The target was the phosphocarrier protein HPr from Bacillota.

Target sequence: MVSASTVIKNPSGLHLRPAGILCKEALLYKSKVSFKIRTTTANAKSVLSVLGACVKSGDEITFVCEGPDEKEALAAMVKIVEDGLGE

Starting nanobody sequence: EVQLVESGGGVVQPGGSLRLSCAASGFTFSINLMYWYRQAAGIERELIASISKSGKAFYVDSVKGRFTISRDNSENTMYLQMNSLRAEDTGLYYCAALVRERGERRAKLYWGQGTLVTVSS

Predicted structure:
């Protein structure tokens, strides 16, 4: 199990399109991919779960990955957030 | 083939400074987000800093304000300037890159061999 925090910097936060981009990337990995914000844990592989977390620009989230490719999954989540989620 | 080679580790007293380098080859460095990881004895490697292709940096709380990550795309080299070093900073420091090779759906995380930093009086 590995984790890392990052700050959402794209203007829309994890709104419809950025949430879809995040989820599409998470689905490439075998590991469980979730993130924590405030008191909520969201499944990064579910667009509905991601949208339900109501993540806004400027929020800090903590990705948690567990599985055979957990280090790759975590690095990919950090990368796609830092790349701006399409914005 | 992807190769990452760290250097600049050594022995330093608490409060001291070190500058680590990571020379990269075998992939397009200038478009990849680069990472620094740290492994203390008996602990799994942990991500401590990352830097985007445009030079935007992220740090974990334990190093924020003391460490500075940077990159030189013309030299395919990433750096970690470590200031105000503490005993808990002792460990192996790895650079890493997430690279999607041609024909692969999933990116793979590549590692250097590590450079040892020892902070002791």

All structures and outcomes described here were predicted by a structural model and, though plausible, have not been checked by experiment.

The first trial, A57T/F58L, changed two neighbours in the binder's CDR2. Ala57 had made no lasting contact, while Phe58 had rested on the target's Ser5 and Thr6. The modelled interaction became much stronger, and this variant became the reference for comparison. Leu58 kept the contact with Thr6, and Thr57 just grazed the target's Glu82. Leucine may have fitted against the target's strand better than an aromatic ring, though this trial could not separate the two changes.

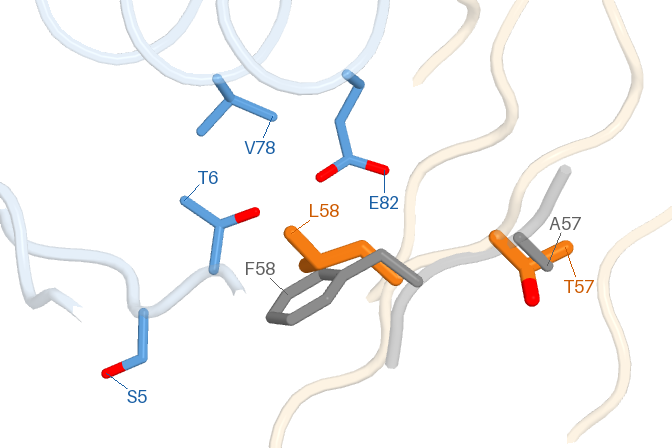
F58L and A57T near target Ser5, Thr6, Val78 and Glu82, with old side chains in gray, new ones in orange and target residues in blue. The close-ups each come from a single predicted structure, whose polar contacts are dashed; the text follows the consensus of the predictions, so the two can differ.

Next came K56Q/L98H. The binder's Lys56 had lain against target Lys9 and formed a salt bridge with Glu82, and Leu98 in CDR3 had covered the target's helical Ala75 and Ala76. Computed binding fell sharply, and the nanobody could no longer be placed reliably. A polar histidine plausibly suited the two alanines poorly, but the glutamine could also have contributed.

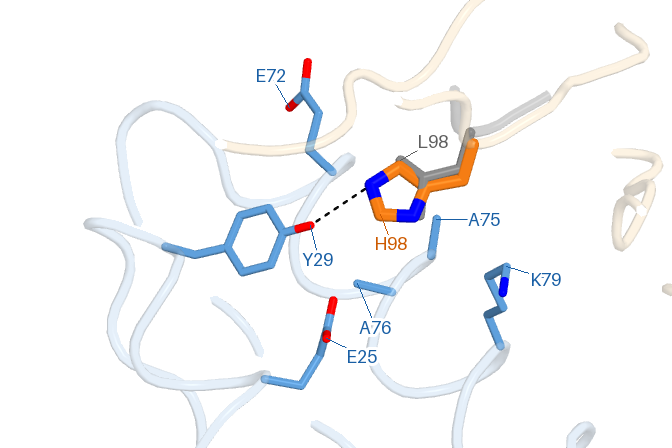
L98H beside target Glu72, Ala75, Ala76 and Lys79.

L58Y/L109R replaced two binder leucines: Leu58, on target Thr6, and Leu109 in CDR3, which had nestled against Lys71, Glu72 and Ala75 of the target helix. The pair was predicted to be severely damaging. With no dependable pose, there were no new contacts to read. Both replacements were larger and more polar than leucine, so either might have disturbed the fit.

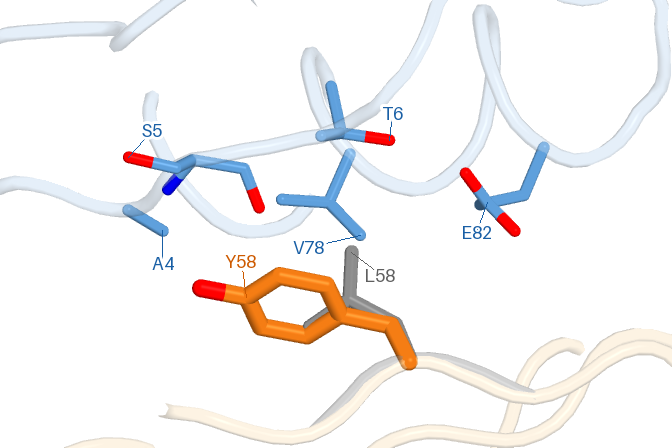
L58Y, overlaid on the reference pose, near target Ala4, Ser5, Thr6 and Val78.

L109Y changed only the leucine lying on the target's Lys71, Glu72 and Ala75. This variant came out far behind in the prediction, again without a trustworthy binding mode. One substitution here was therefore enough to upset the modelled complex, probably because the space against the helix could not take a long, rigid ring.

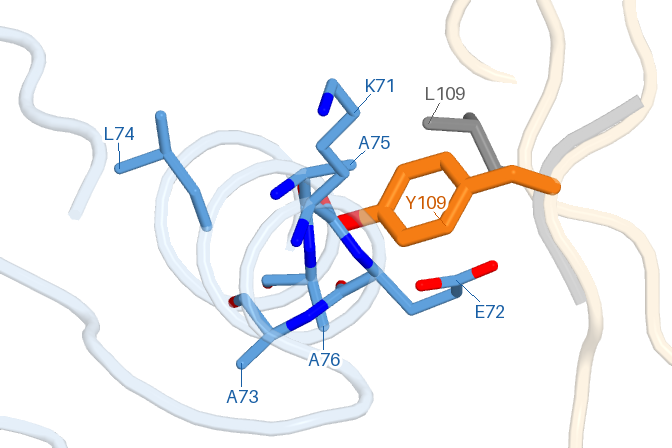
L109Y, overlaid on the reference pose, beside target residues Lys71 through Ala76.

With L58N, the binder leucine touching target Thr6 became a polar residue of similar size. The change was expected to reduce affinity. Asn58 still met Thr6 and added a hydrogen bond to the target's Ser5 backbone. That bond apparently did not repay the loss of hydrophobic surface and the cost of stripping water from an amide.

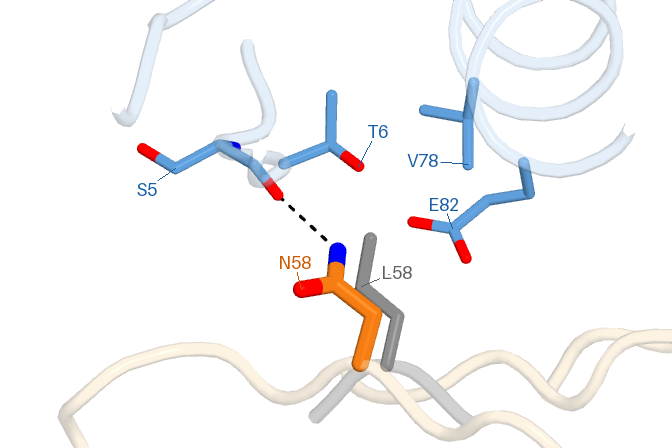
L58N among target Ser5, Thr6, Val78 and Glu82.

L58Y then put tyrosine in place of the same leucine over target Thr6. The modelled interaction got much weaker. Tyr58 lay against the target's Ser5 instead of Thr6 and hydrogen-bonded to its backbone, while the binder's Leu98 picked up target Lys79. Taken with the phenylalanine and asparagine variants, this suggested that a compact aliphatic side chain mattered more here than a hydrogen bond.

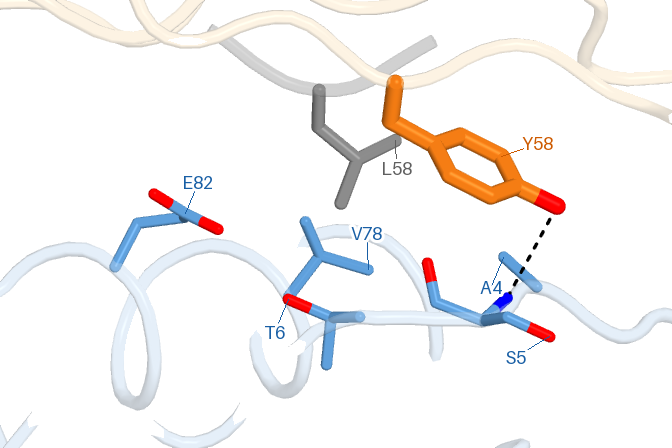
L58Y near target Ala4, Ser5, Thr6, Val78 and Glu82.

N32E/K56G altered the binder's Asn32, a CDR1 residue that had only brushed target Lys79, and its Lys56, which had contacted target Lys9 and Glu82. Predicted affinity dropped steeply, and the model settled on no convincing arrangement. Glycine may have loosened CDR2 while removing its salt bridge, or the added negative charge may have been unwelcome near the target's acidic residues.

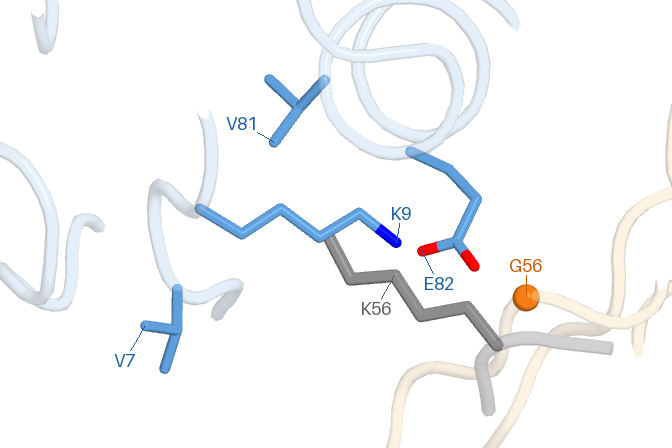
K56G near target Val7, Lys9, Val81 and Glu82.

L33G removed the CDR1 side chain that had leaned on the target's Lys79 and Glu82. It was predicted to be tolerated, with binding about level, and the reference stayed as it was. Gly33 made no persistent contact, so the leucine's packing seemed to have brought little net benefit.

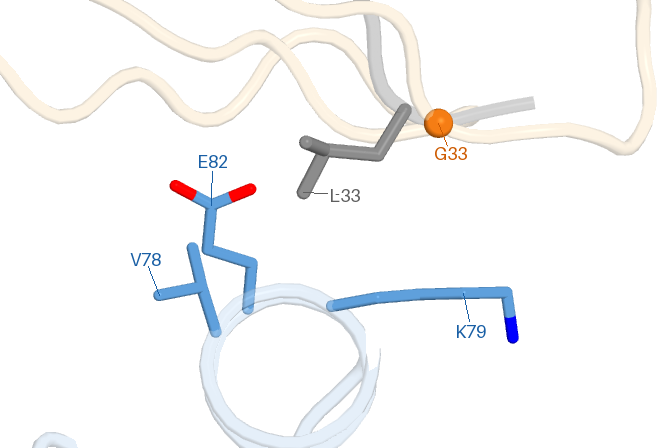
L33G opposite target Val78, Lys79 and Glu82.

In CDR3, R106Y/A107H replaced Arg106, which had rested on target Tyr29 and paired with Asp69, and Ala107, which had skimmed target Tyr29 and Glu72. Computed binding went down by a wide margin. Tyr106 sat on the target's Leu28, and His107 made only glancing contact with its Glu25, Tyr29 and Glu72. The salt bridge from binder Arg100 to target Glu25 also disappeared, suggesting that one or both rings had shifted the loop.

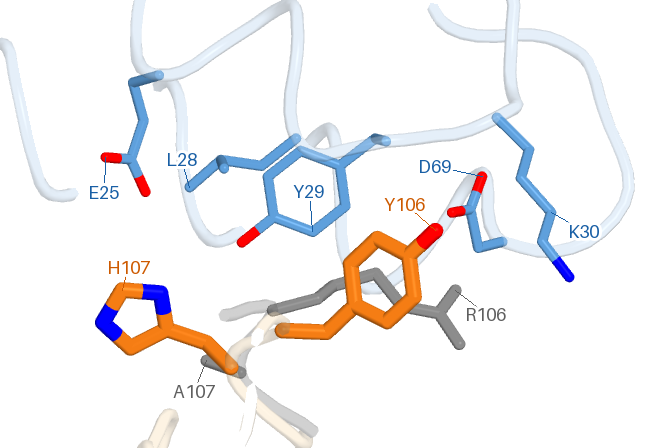
R106Y and A107H near target Glu25, Leu28, Tyr29, Lys30 and Asp69.

K56N exchanged the CDR2 lysine, salt-bridged to target Glu82 and close to target Lys9, for a short neutral amide. It was expected to enhance affinity and was carried into the new reference. Asn56 formed a hydrogen bond to the backbone of Glu82. That bond, along with the removal of a positive charge beside Lys9, probably outweighed the lost salt bridge.

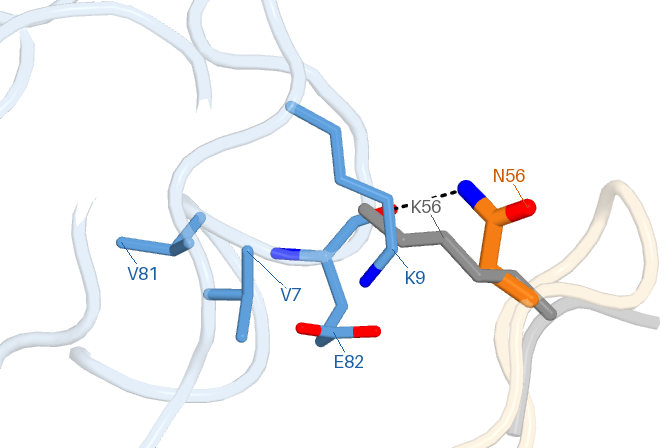
K56N with target Val7, Lys9, Val81 and Glu82.

L33A/R106S shortened two binder side chains. Leu33 had touched target Lys79 and Glu82, and Arg106 had engaged target Tyr29 and Asp69 while sitting near the like charge of Lys30. The variant came out ahead in the prediction and took over as the reference. Ala33 still reached Lys79, and Ser106 tucked against the target's Leu28 and Tyr29. The binder's Arg105 gained a hydrogen bond to the backbone of target Leu27, and its Leu58 traded a contact with target Glu82 for one with Val78. Serine may have eased repulsion and let CDR3 settle closer, although neither change was tested alone.

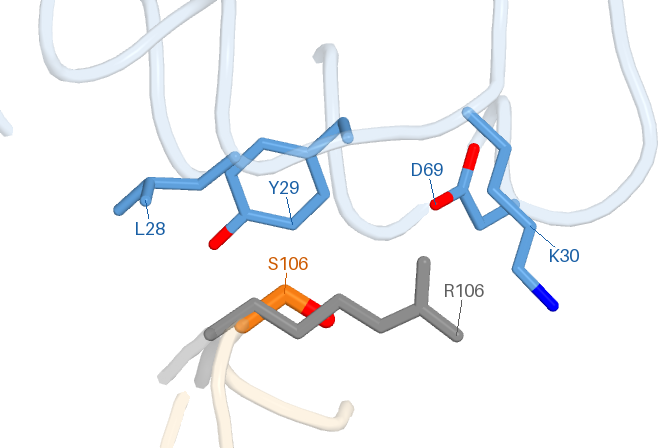
R106S beside target Leu28, Tyr29, Lys30 and Asp69.

S106F/A107Y introduced two aromatic residues into CDR3, where Ser106 had met target Leu28 and Tyr29 and the backbone of Ala107 had hydrogen-bonded to Tyr29. The modelled interaction weakened. Tyr107 kept that bond, contacted target Glu25 and Lys79, and hydrogen-bonded to the lysine, which binder Leu98 now also touched. However, Phe106 hardly reached Tyr29, and binder Arg105 lost its bond to target Leu27 and its packing against Leu28. The loop's earlier seating was apparently worth more than the added contacts.

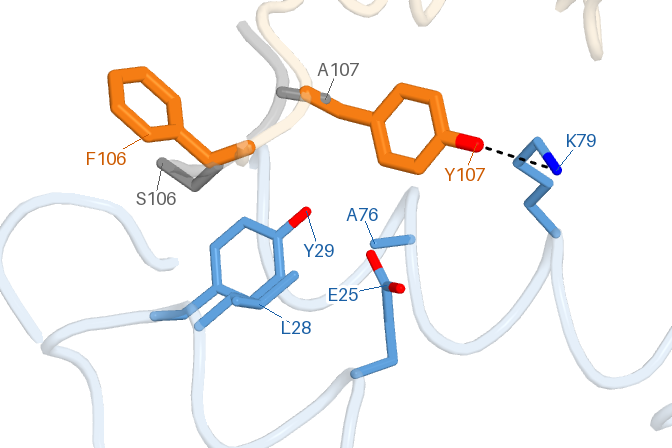
A107Y and S106F near target Glu25, Leu28, Tyr29, Ala76 and Lys79.

N56G/S106K changed the binder's Asn56, bonded to the backbone of target Glu82, and its Ser106, which had lain on target Leu28 and Tyr29. This combination fell behind the reference in the prediction. Lys106 touched Tyr29 and restored the salt bridge to target Asp69, and binder Lys53 reached target Asp83. Gly56, though, scarcely met Glu82, and binder Arg105 again lost its bond to Leu27. The new ion pair seemingly could not make up for the missing bonds to the target's backbone.

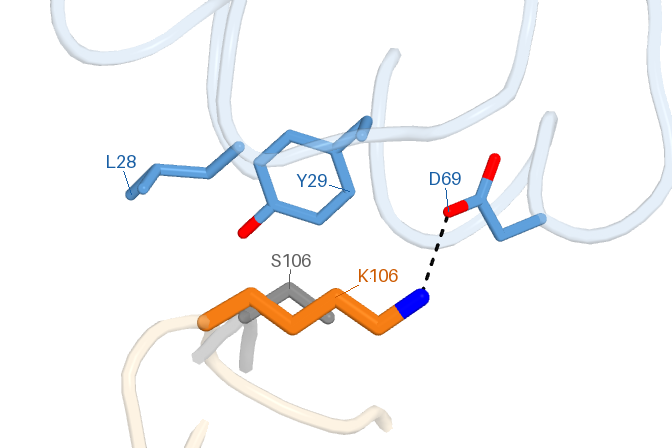
S106K with target Leu28, Tyr29 and Asp69.

T57R placed a long, charged side chain in CDR2 where threonine had only grazed target Glu82. Computed binding was essentially unchanged, and the change was not kept. Arg57 made equally faint contact and formed no salt bridge, as would fit a position at the margin of the interface.

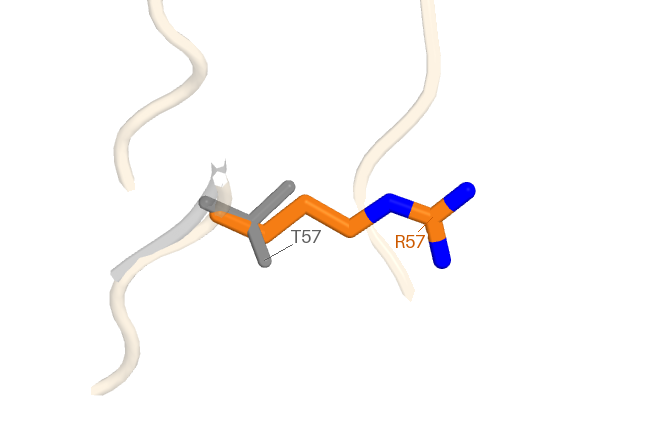
T57R in the binder, with no target residue near enough to be drawn.

Y35M/T57R combined that same change with one in CDR1, where Tyr35 had rested on target Ala75 and hydrogen-bonded to its backbone. The pair was predicted to be damaging. Met35 stayed against Ala75 but could not supply the bond, Arg57 brushed target Lys9 and Glu82, and binder Leu98 gained contact with target Lys79. Since T57R alone had been neutral, the loss of the tyrosine, and perhaps specifically its hydroxyl, was the likely cause.

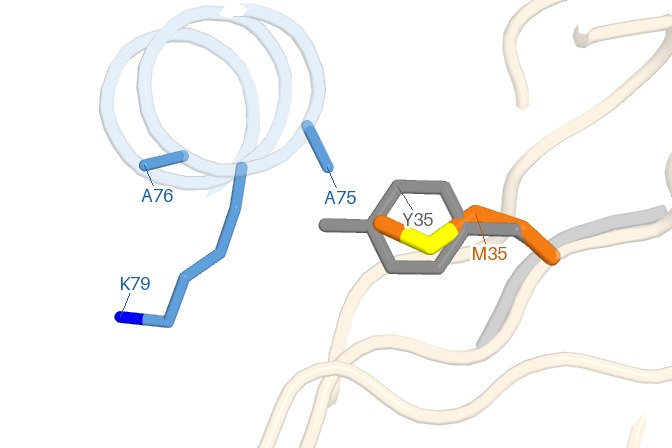
Y35M against target Ala75, Ala76 and Lys79.

S52D/R100G involved Ser52 in CDR2, which had sat against target Glu82, and Arg100 in CDR3, the salt-bridge partner of target Glu25. A large loss of affinity was predicted, and no reliable complex emerged. Aspartate would have put a negative charge beside Glu82, while glycine would have removed the ion pair and made CDR3 more flexible. Either could have been responsible.

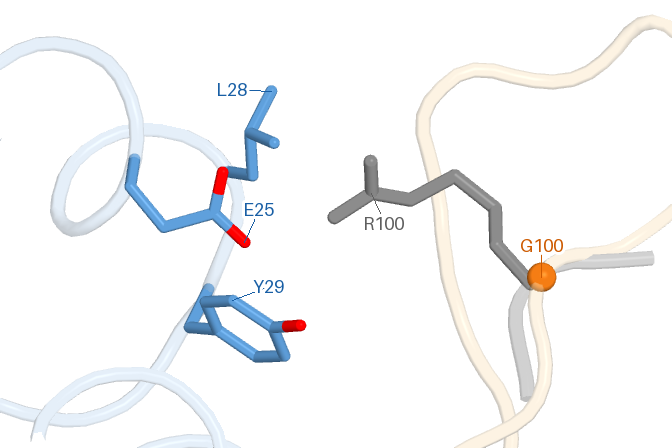
R100G, overlaid on the reference pose, near target Glu25, Leu28 and Tyr29.

L109W substituted tryptophan for the binder leucine on target Lys71, Glu72 and Ala75. The modelled interaction became far weaker, leaving the nanobody's position uncertain. As in the tyrosine and arginine variants, the side chain was probably too large for this spot on the helix.

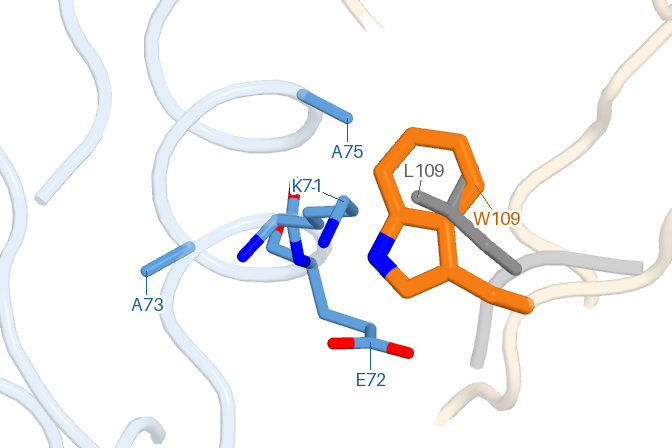
L109W, overlaid on the reference pose, beside target Lys71, Glu72, Ala73 and Ala75.

The best design overall carried L33A/K56N/A57T/F58L/R106S. It came out far ahead of the starting nanobody in the prediction, with a confidently modelled interface.

Final sequence: EVQLVESGGGVVQPGGSLRLSCAASGFTFSINAMYWYRQAAGIERELIASISKSGNTLYVDSVKGRFTISRDNSENTMYLQMNSLRAEDTGLYYCAALVRERGERSAKLYWGQGTLVTVSS

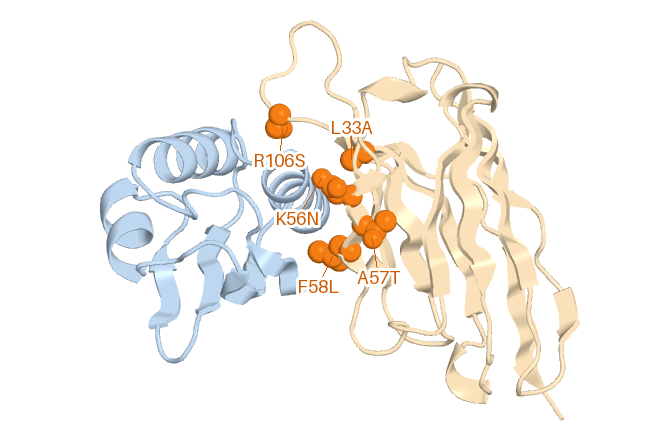
The whole final complex, with the target in pale blue, the binder in pale orange and side chains that differ from the start as orange spheres.

Overall, the predictions favored a binder that fitted closely along the target's helix from Lys71 to Glu82. The binder's Leu109 and Leu98 covered the surface around target Ala75, and its Tyr35 hydrogen-bonded to that residue's backbone. Framework Glu44 and Trp111 met target Lys71, though neither was varied. In CDR2, the preferred residues were an aliphatic Leu58 against target Thr6 and Val78 and a neutral Asn56 bonded to the backbone of target Glu82, with the small Ser52 alongside. In CDR3, the favored arrangement paired Arg100 with target Glu25 and kept positions 106 and 107 small, with Arg105 bonded to the backbone of target Leu27 and Leu28. Binder position 33 needed little side chain, and position 57 accepted threonine or arginine.

The predictions argued most clearly against bulky residues at binder position 109, tyrosine or asparagine at 58, and giving up Tyr35. Paired changes also cautioned, less specifically, against rings at 106 and 107, histidine at 98, acidic residues at 32 or 52, and glycine at 56 or 100. An extra hydrogen bond or salt bridge did not by itself improve computed binding, which seemed to depend more on side chains sized to the surface they faced.